# Designing a minibinder against CyaY

The target is the iron-sulfur cluster assembly protein CyaY from Buchnera aphidicola.

Target sequence: MHDIMFHKKIKKTLSTIEEVLNNNNKNIDFDYLLLDNMLEITFSNNKKIILTSQIFLKQLWIATSNQGYHLLYKKRTWICIRSKKTIKKILKKEFFIQTNYLFKLNLLNNI

Starting binder sequence: MTKEELLEKIEEFIEEIKKKKKKSKKKKIKELSALLYAASILYIMVKYVPPDDKETLEDYESFLKDLKKLLEKV

Folding the sequences together gives this model.
């Protein structure tokens, strides 16, 4: 993937996750900070999910209180190198762990 | 290595990049800034992953070695 296309994909991915957060915000308490290459989510228990781009590897990196994830963009979605799980499946699990609420994640089908 | 040892190594590497950047000509500053950014992201990720995630920490240590090789070429 070309560097410009990678940056565009990261920006679209992070802004889509922001939209998911905004769509679920009325039901649960969390904060987030969105930057060009980073999205930090802080839950009411003070645990965080950090999503960042690593341009040198053309990867999306996710750190949670449970583990780190390294994702490659393959077959029109982000897929974890180690587990082969999609970004949607990863975030469904991690959001549920922190909130005990099943987020509506349909927007992630198309990133 | 442990999470704390890795954080210390990344901090040392970041300081090395900053020192080179101060002494470098304009054409090298873009490359050094990119390395500094990548190392800063690595520091953040190591800080927030749990210390018992050995596989992830090994991946991050390996990436630090790759960044060090890139700095040698600058």
């Amino acid at each position: 993937m070309h560097d410009i296309m990678f940056h565009k994909k990261i920006k679209k991915t992070l802004s889509t996750i922001e939209e998911v957060l905004n769509n679920n915000n009325k039901n649960i308490d969390f904060d987030y900070l969105l930057l060009d290459n980073m999205l930090e989510i802080t839950f009411s228990n003070n645990k965080k999910i950090i999503l960042t781009s690593q341009i040198f590897l053309k990867q999306l990196w996710i750190a949670t209180s449970n583990q780190g994830y390294h994702l490659l963009y393959k077959k029109r979605t982000w897929i974890c190198i180690r587990s082969k799980k999609t970004i949607k499946k990863i975030l469904k699990k991690e959001f549920f762990i922190q909130t005990n609420y099943l987020f509506k994640l349909n927007l992630l089908n198309n990133i | 290595m442990t999470k704390e040892e890795l954080l210390e190594k990344i901090e040392e590497f970041i300081e090395e990049i900053k020192k080179k950047k101060k002494k470098s000509k304009k054409k090298k500053i873009k490359e050094l800034s990119a390395l500094l950014y990548a190392a800063s992201i690595l520091y953040i990720m190591v800080k927030y992953v749990p210390p018992d995630d050995k596989e992830t920490l090994e991946d991050y240590e390996s990436f630090l070695k790759d960044l060090k090789k890139l700095l040698e070429k600058v």

All structures and outcomes described here are predictions from a structural model, plausible but unverified by experiment.

## 1. A38S and Y48N

Q: Do A38S and Y48N together reduce the starting binder's affinity for the target?

A: Yes, predicted affinity falls sharply. In the binder's second helix, A38 rests against target F56, and Y48 lies on target K48 and I50. The mutant cannot be placed reliably on the target. Both mutations trade nonpolar surface for polar groups, so either could be responsible. The starting design remains the incumbent, the best so far.

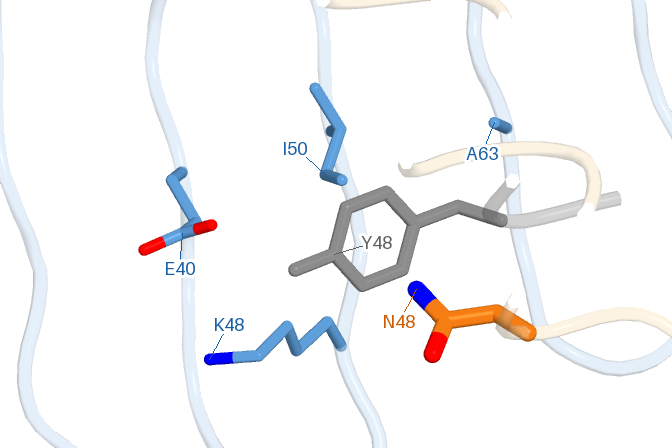
Y48N near target E40, K48, I50 and A63, with the old side chain gray, the new one orange and target residues blue. Each close-up shows one of several predicted models, with close polar atoms joined by dashes; the discussion ignores those that don't recur across predictions.

## 2. I44W

Q: Is the I44W mutant worth synthesizing if the goal is tighter binding?

A: No, it is predicted to bind far worse. I44, in helix 2, touches target M38, while tryptophan reaches both M38 and I50. The extra contact does not explain the loss, though the rigid ring may be too bulky here.

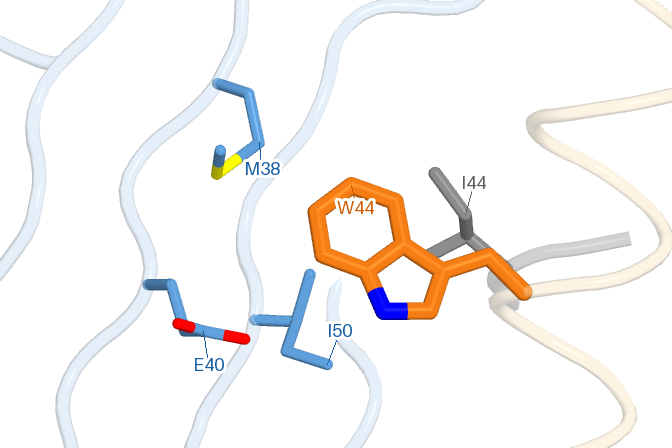
I44W beside target M38, E40 and I50.

## 3. D53A

Q: Is D53A predicted to be the better binder?

A: No, it is predicted to be much worse. D53, in the loop between binder helices 2 and 3, leans on target Q67 and hydrogen-bonds to the backbone of G68. Alanine's side chain cannot make that bond, and the model finds no dependable binding pose. The aspartate probably anchors the loop.

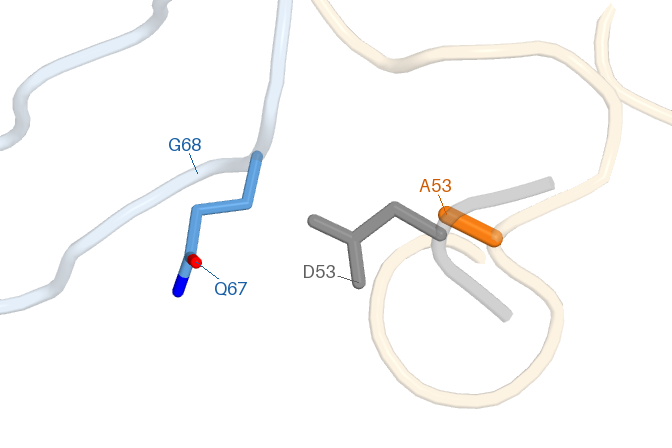
D53A, overlaid on the earlier design's pose, near target Q67 and G68.

## 4. F63Y

Q: Is F63Y predicted to bind the target more strongly?

A: No, it appears to bind more weakly. F63, in helix 3, nestles among target Q54, F56, L57 and W61. Tyrosine adds a hydrogen bond to Q54 but loses F56. Elsewhere, binder T56 and L67 gain contacts, while Y37 loses its bond to target N37. This largely hydrophobic pocket seems to prefer a ring without a hydroxyl.

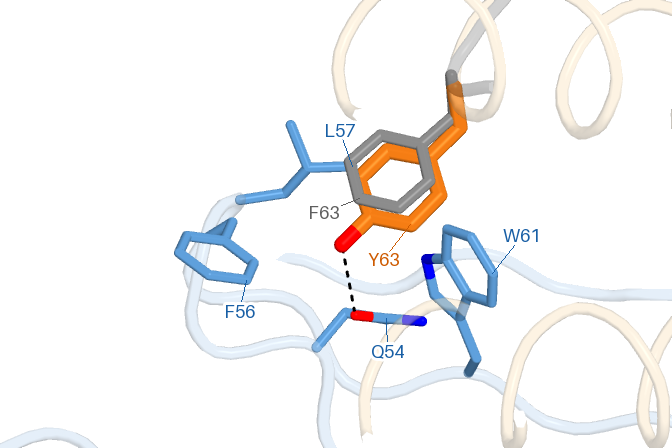
F63Y among target Q54, F56, L57 and W61.

## 5. Y37H

Q: Does Y37H reduce the binder's affinity?

A: Yes, computed affinity drops steeply. Y37, in helix 2, lies against target N37 and hydrogen-bonds to it. With histidine, no convincing complex emerges. The shorter side chain may fall short of this target loop, but without a trustworthy pose that remains a guess.

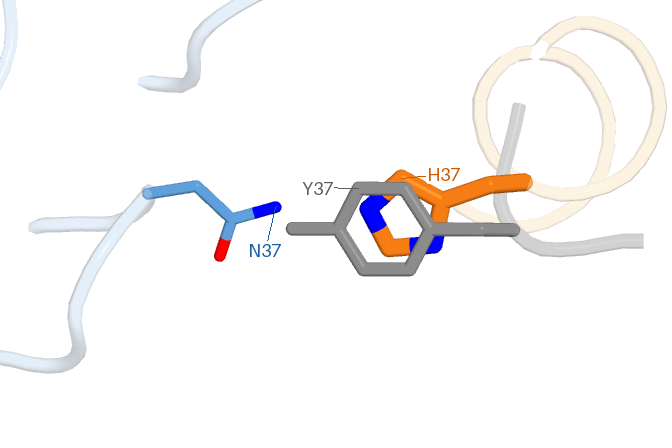
Y37H beside target N37.

## 6. P50E

Q: Is P50E worth making for tighter binding?

A: No, it is expected to bind far worse. The binder's loop residue P50 fits against target S65, N66 and Q67, and the glutamate mutant has no well-defined pose. Proline restricts the backbone, so replacing it with a flexible, charged residue may cost both the loop's shape and its fit.

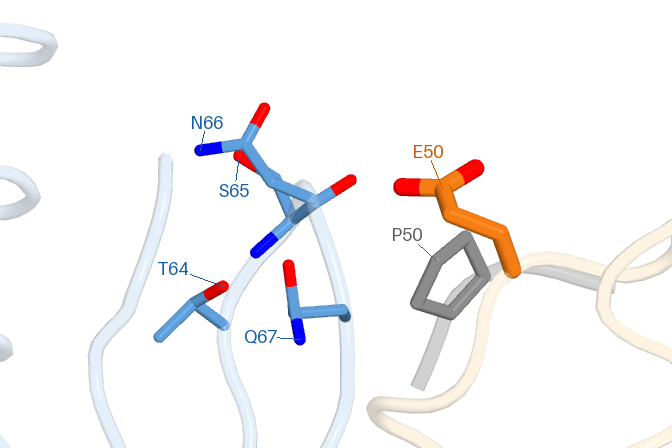
P50E, overlaid on the earlier design's pose, near target T64, S65, N66 and Q67.

## 7. M45E and V49N

Q: Is the M45E, V49N mutant predicted to be the better binder?

A: No, the prediction is far worse. M45 extends from helix 2 across target T52, W61, I62 and A63, and V49 in the binder's loop also touches A63. The mutant fails to dock convincingly. Burying a charge or an amide on these strands is probably costly, though the two effects cannot be separated.

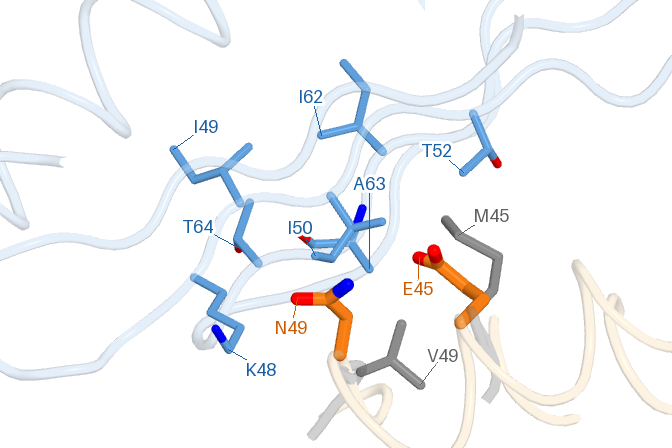
M45E and V49N, overlaid on the earlier design's pose, near target I50, T52, I62 and A63.

## 8. I41R

Q: Is I41R predicted to bind more strongly?

A: Yes, it appears to. I41, in helix 2, touches only target T52. Arginine keeps that contact, adds one with M38, and hydrogen-bonds to T52 and the backbone of D36. A long side chain with a polar tip seems to suit this spot, where it can reach oxygens that isoleucine cannot bond to. This mutant becomes the incumbent.

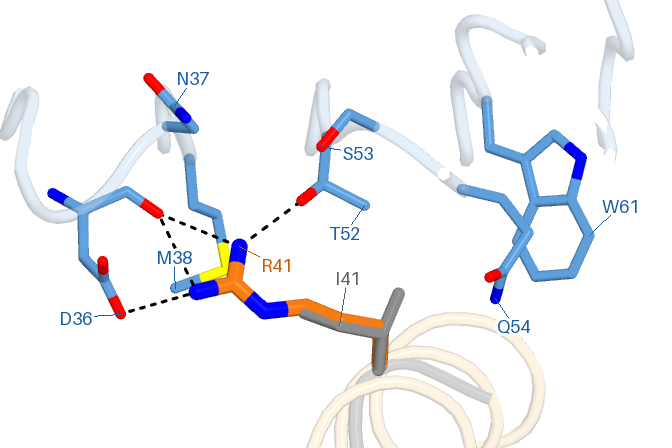
I41R with target D36, M38, T52 and their neighbors.

## 9. A34F

Q: Does A34F reduce the incumbent's affinity?

A: Yes, modelled affinity decreases. A34, in helix 2, touches target F56. Phenylalanine reaches both I55 and F56, and binder L67 also gains contact with F56. These additions leave the decline unexplained, and the incumbent keeps its alanine.

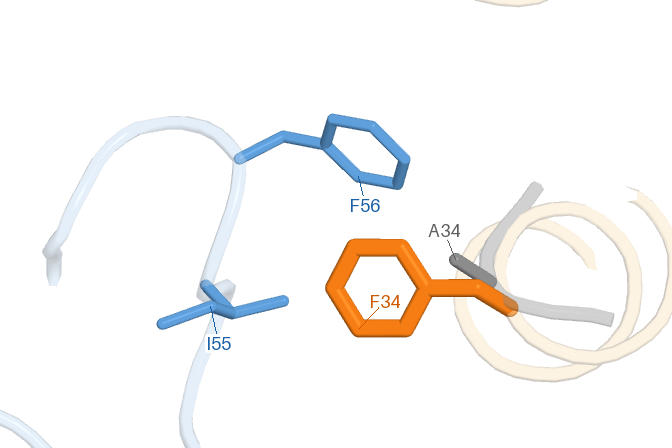
A34F beside target I55 and F56.

## 10. L42V and D53H

Q: Is the L42V, D53H mutant worth synthesizing?

A: No, its predicted binding is much poorer. L42, in helix 2, presses on target W61, while D53 ties the binder's loop to target Q67 and G68. No reliable pose survives the mutations. Losing the aspartate could be enough, as D53A suggests, but the shorter valine may also pull away from W61.

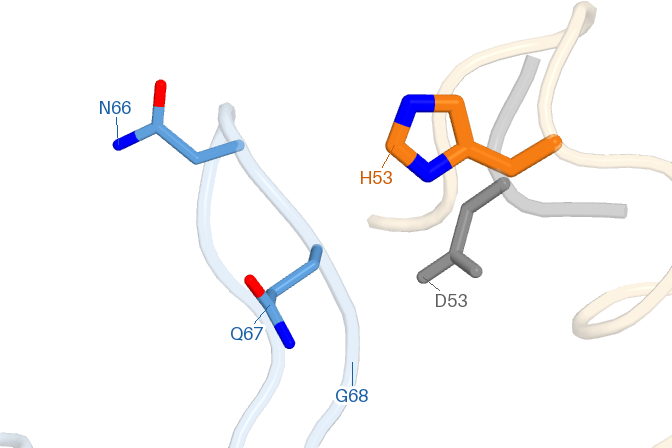
D53H, overlaid on the earlier design's pose, near target N66, Q67 and G68.

## 11. R41K

Q: Is R41K predicted to be the better binder?

A: No, it is predicted to be comparable. Like arginine, lysine lies along target M38 and T52, but its hydrogen bonds go to the side chain and backbone of S53 instead of D36 and T52. Binder D59 also gains a bond to target H70. One set of polar partners apparently substitutes for another. The incumbent retains R41.

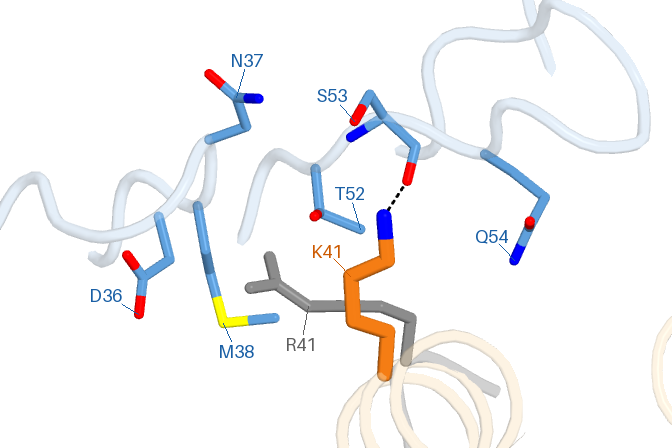
R41K near target D36, M38, T52 and S53.

## 12. Y48L and V49I

Q: Is the Y48L, V49I mutant predicted to bind more strongly?

A: No, it appears to bind far more weakly. In the binder, L48 keeps the tyrosine's contacts with target K48 and I50 and adds A63 and T64, while I49 still touches A63.

Farther away, binder E55 and D59 gain hydrogen bonds, but A34 leaves target F56, I44 leaves target M38, and Y60 loses its bond to target H70. The mutations may shift how the helices sit, although neither can be blamed individually.

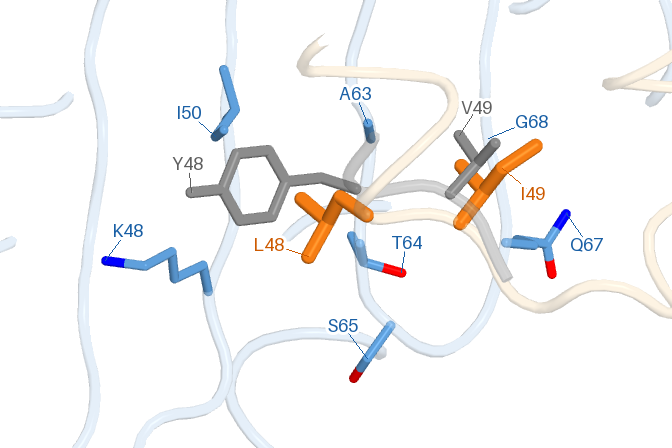
Y48L and V49I near target K48, I50, A63 and T64.

## 13. I44A

Q: Does I44A reduce the binder's affinity?

A: Yes, the predicted loss is large. Isoleucine touches target M38, whereas alanine makes no lasting contact. Binder M45 and Y48 find additional partners, but A34 slips off target F56 and Y60 loses its bond to target H70. Taken with I44W, this suggests that the position needs a medium-sized hydrophobic residue.

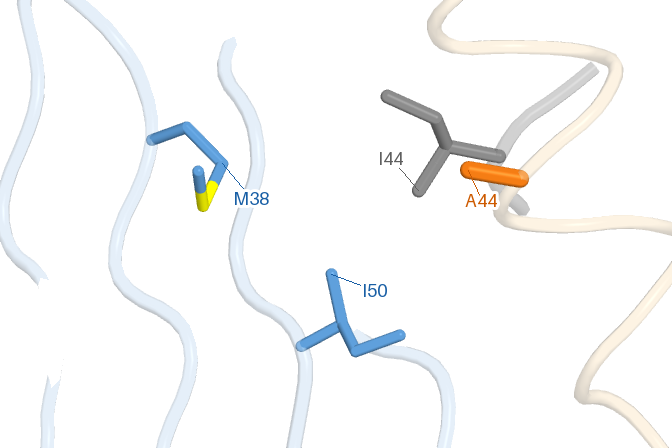
I44A near target M38 and I50.

## 14. E55A and D66M

Q: Is the E55A, D66M mutant worth synthesizing for tighter binding?

A: Yes, it is predicted to bind better. Both positions are in binder helix 3. A55 still touches target R82 but gives up the glutamate's salt bridge. D66 has no consistent contact, whereas M66 settles on target F56 and L57. Binder I44 also reaches target I50.

Covering more of the hydrophobic patch plausibly helps, but neither mutation is tested alone. Both join I41R in the new incumbent.

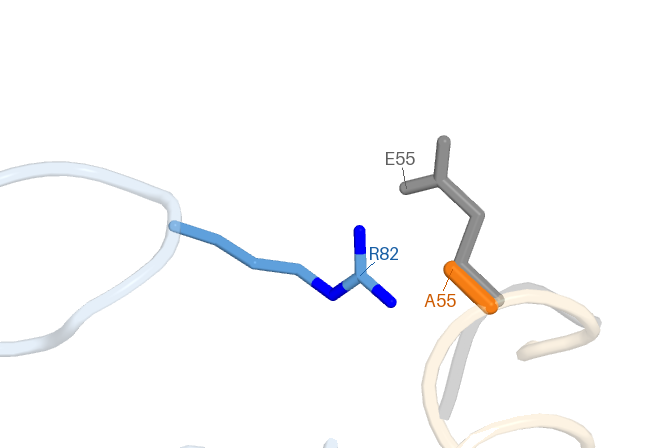
E55A beside target R82.

## 15. L35I and D53F

Q: Is the L35I, D53F mutant predicted to be the better binder?

A: No, it is predicted to be far worse. In helix 2, L35 rests on target F56, which isoleucine only grazes. In the binder's loop, F53 touches target N66 and Q67 but lacks the aspartate's bond to G68.

Although binder R41 gains packing against target T52, helix 3 loses contacts with target G68, H70 and L57. The result fits an anchoring role for D53, but L35I may share the blame.

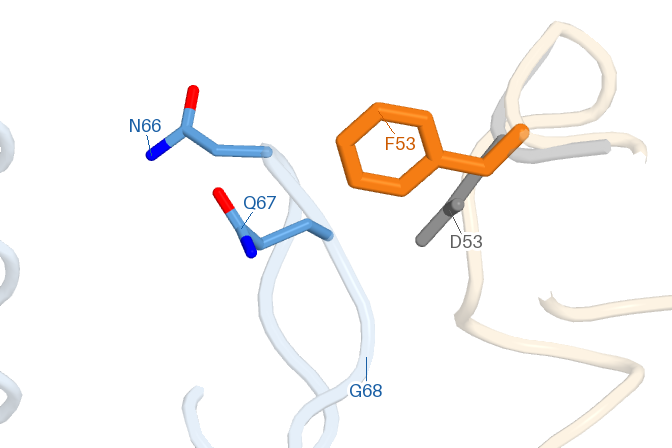
D53F near target N66, Q67 and G68.

## 16. R41Q and L70M

Q: Is the R41Q, L70M mutant predicted to bind more strongly?

A: No, it appears comparable. Binder Q41 gives up target D36 and M38 but hydrogen-bonds to T52, Q54 and the backbone of S53. In helix 3, methionine touches target F56 just as L70 does. Binder Y37 loses its bond to the backbone of target D36, and I44 loses target M38.

Unless the two mutations offset each other, hydrogen bonding seems to matter more than charge at position 41. The incumbent stands.

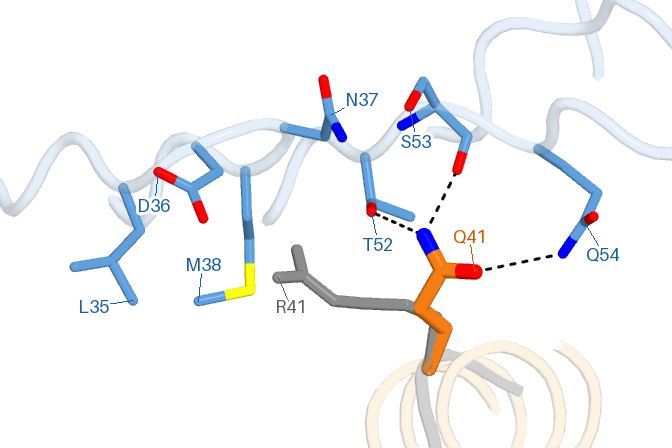
R41Q near target D36, M38, T52, S53 and Q54.

## 17. Y37R

Q: Does Y37R reduce the binder's affinity?

A: No, predicted affinity holds steady. The incumbent's Y37 hydrogen-bonds to the backbone of target D36, a residue that arginine only brushes. Meanwhile, binder R41 gains packing against target T52 and hydrogen bonds to S53, which may compensate. The earlier Y37H mutant lacks R41, so the two are not directly comparable. The incumbent keeps Y37.

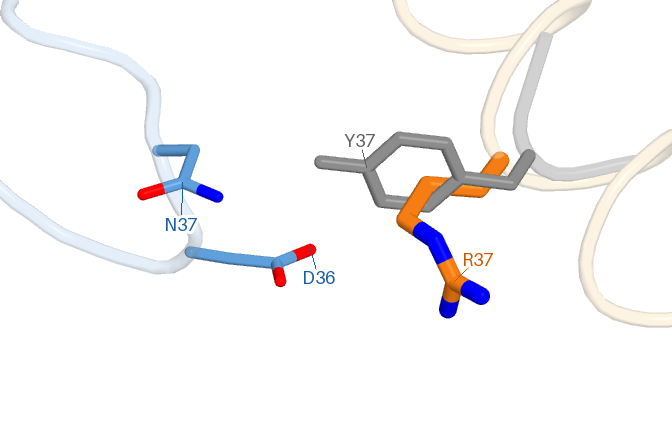
Y37R near target D36 and N37.

## What CyaY wants from a binder

The best design overall carries I41R, E55A and D66M and is predicted to bind better than the start, with a confidently modelled interface.

Final binder sequence: MTKEELLEKIEEFIEEIKKKKKKSKKKKIKELSALLYAASRLYIMVKYVPPDDKATLEDYESFLKMLKKLLEKV

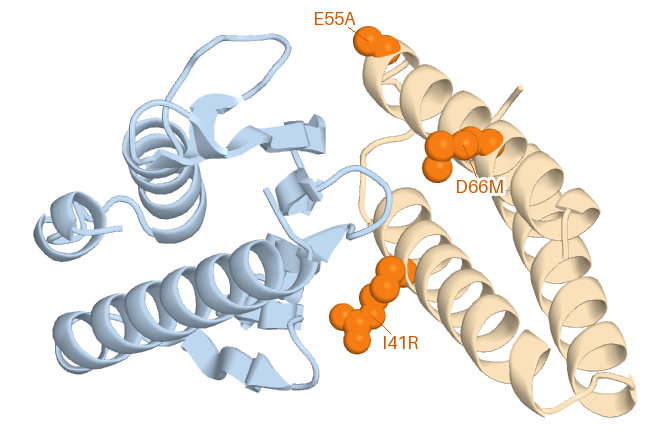
The final complex, with the target pale blue, the binder pale orange and side chains that differ from the start as orange spheres.

The predictions favor hydrophobic cover for target F56, L57 and W61, supplied by binder L35, A38, L42, F63, M66, L67 and L70. Across the target's strands, they favor a medium-sized I44 and retaining M45, Y48 and V49, though those three are tested only in paired mutations.

Polar contacts are favored in particular places. Binder position 41 suits a long hydrogen-bond donor near target T52, with lysine about as good as arginine. The binder's loop does best with P50 and D53 against target residues 65 to 68. Binder D59 keeps a salt bridge to target R82, while the one from E55 appears dispensable, at least alongside D66M.

The predictions argue against large rings at binder positions 34 and 44, alanine at 44, histidine at 37, tyrosine at 63, and replacing P50 or D53. Extra contacts alone are no guarantee of tighter predicted binding.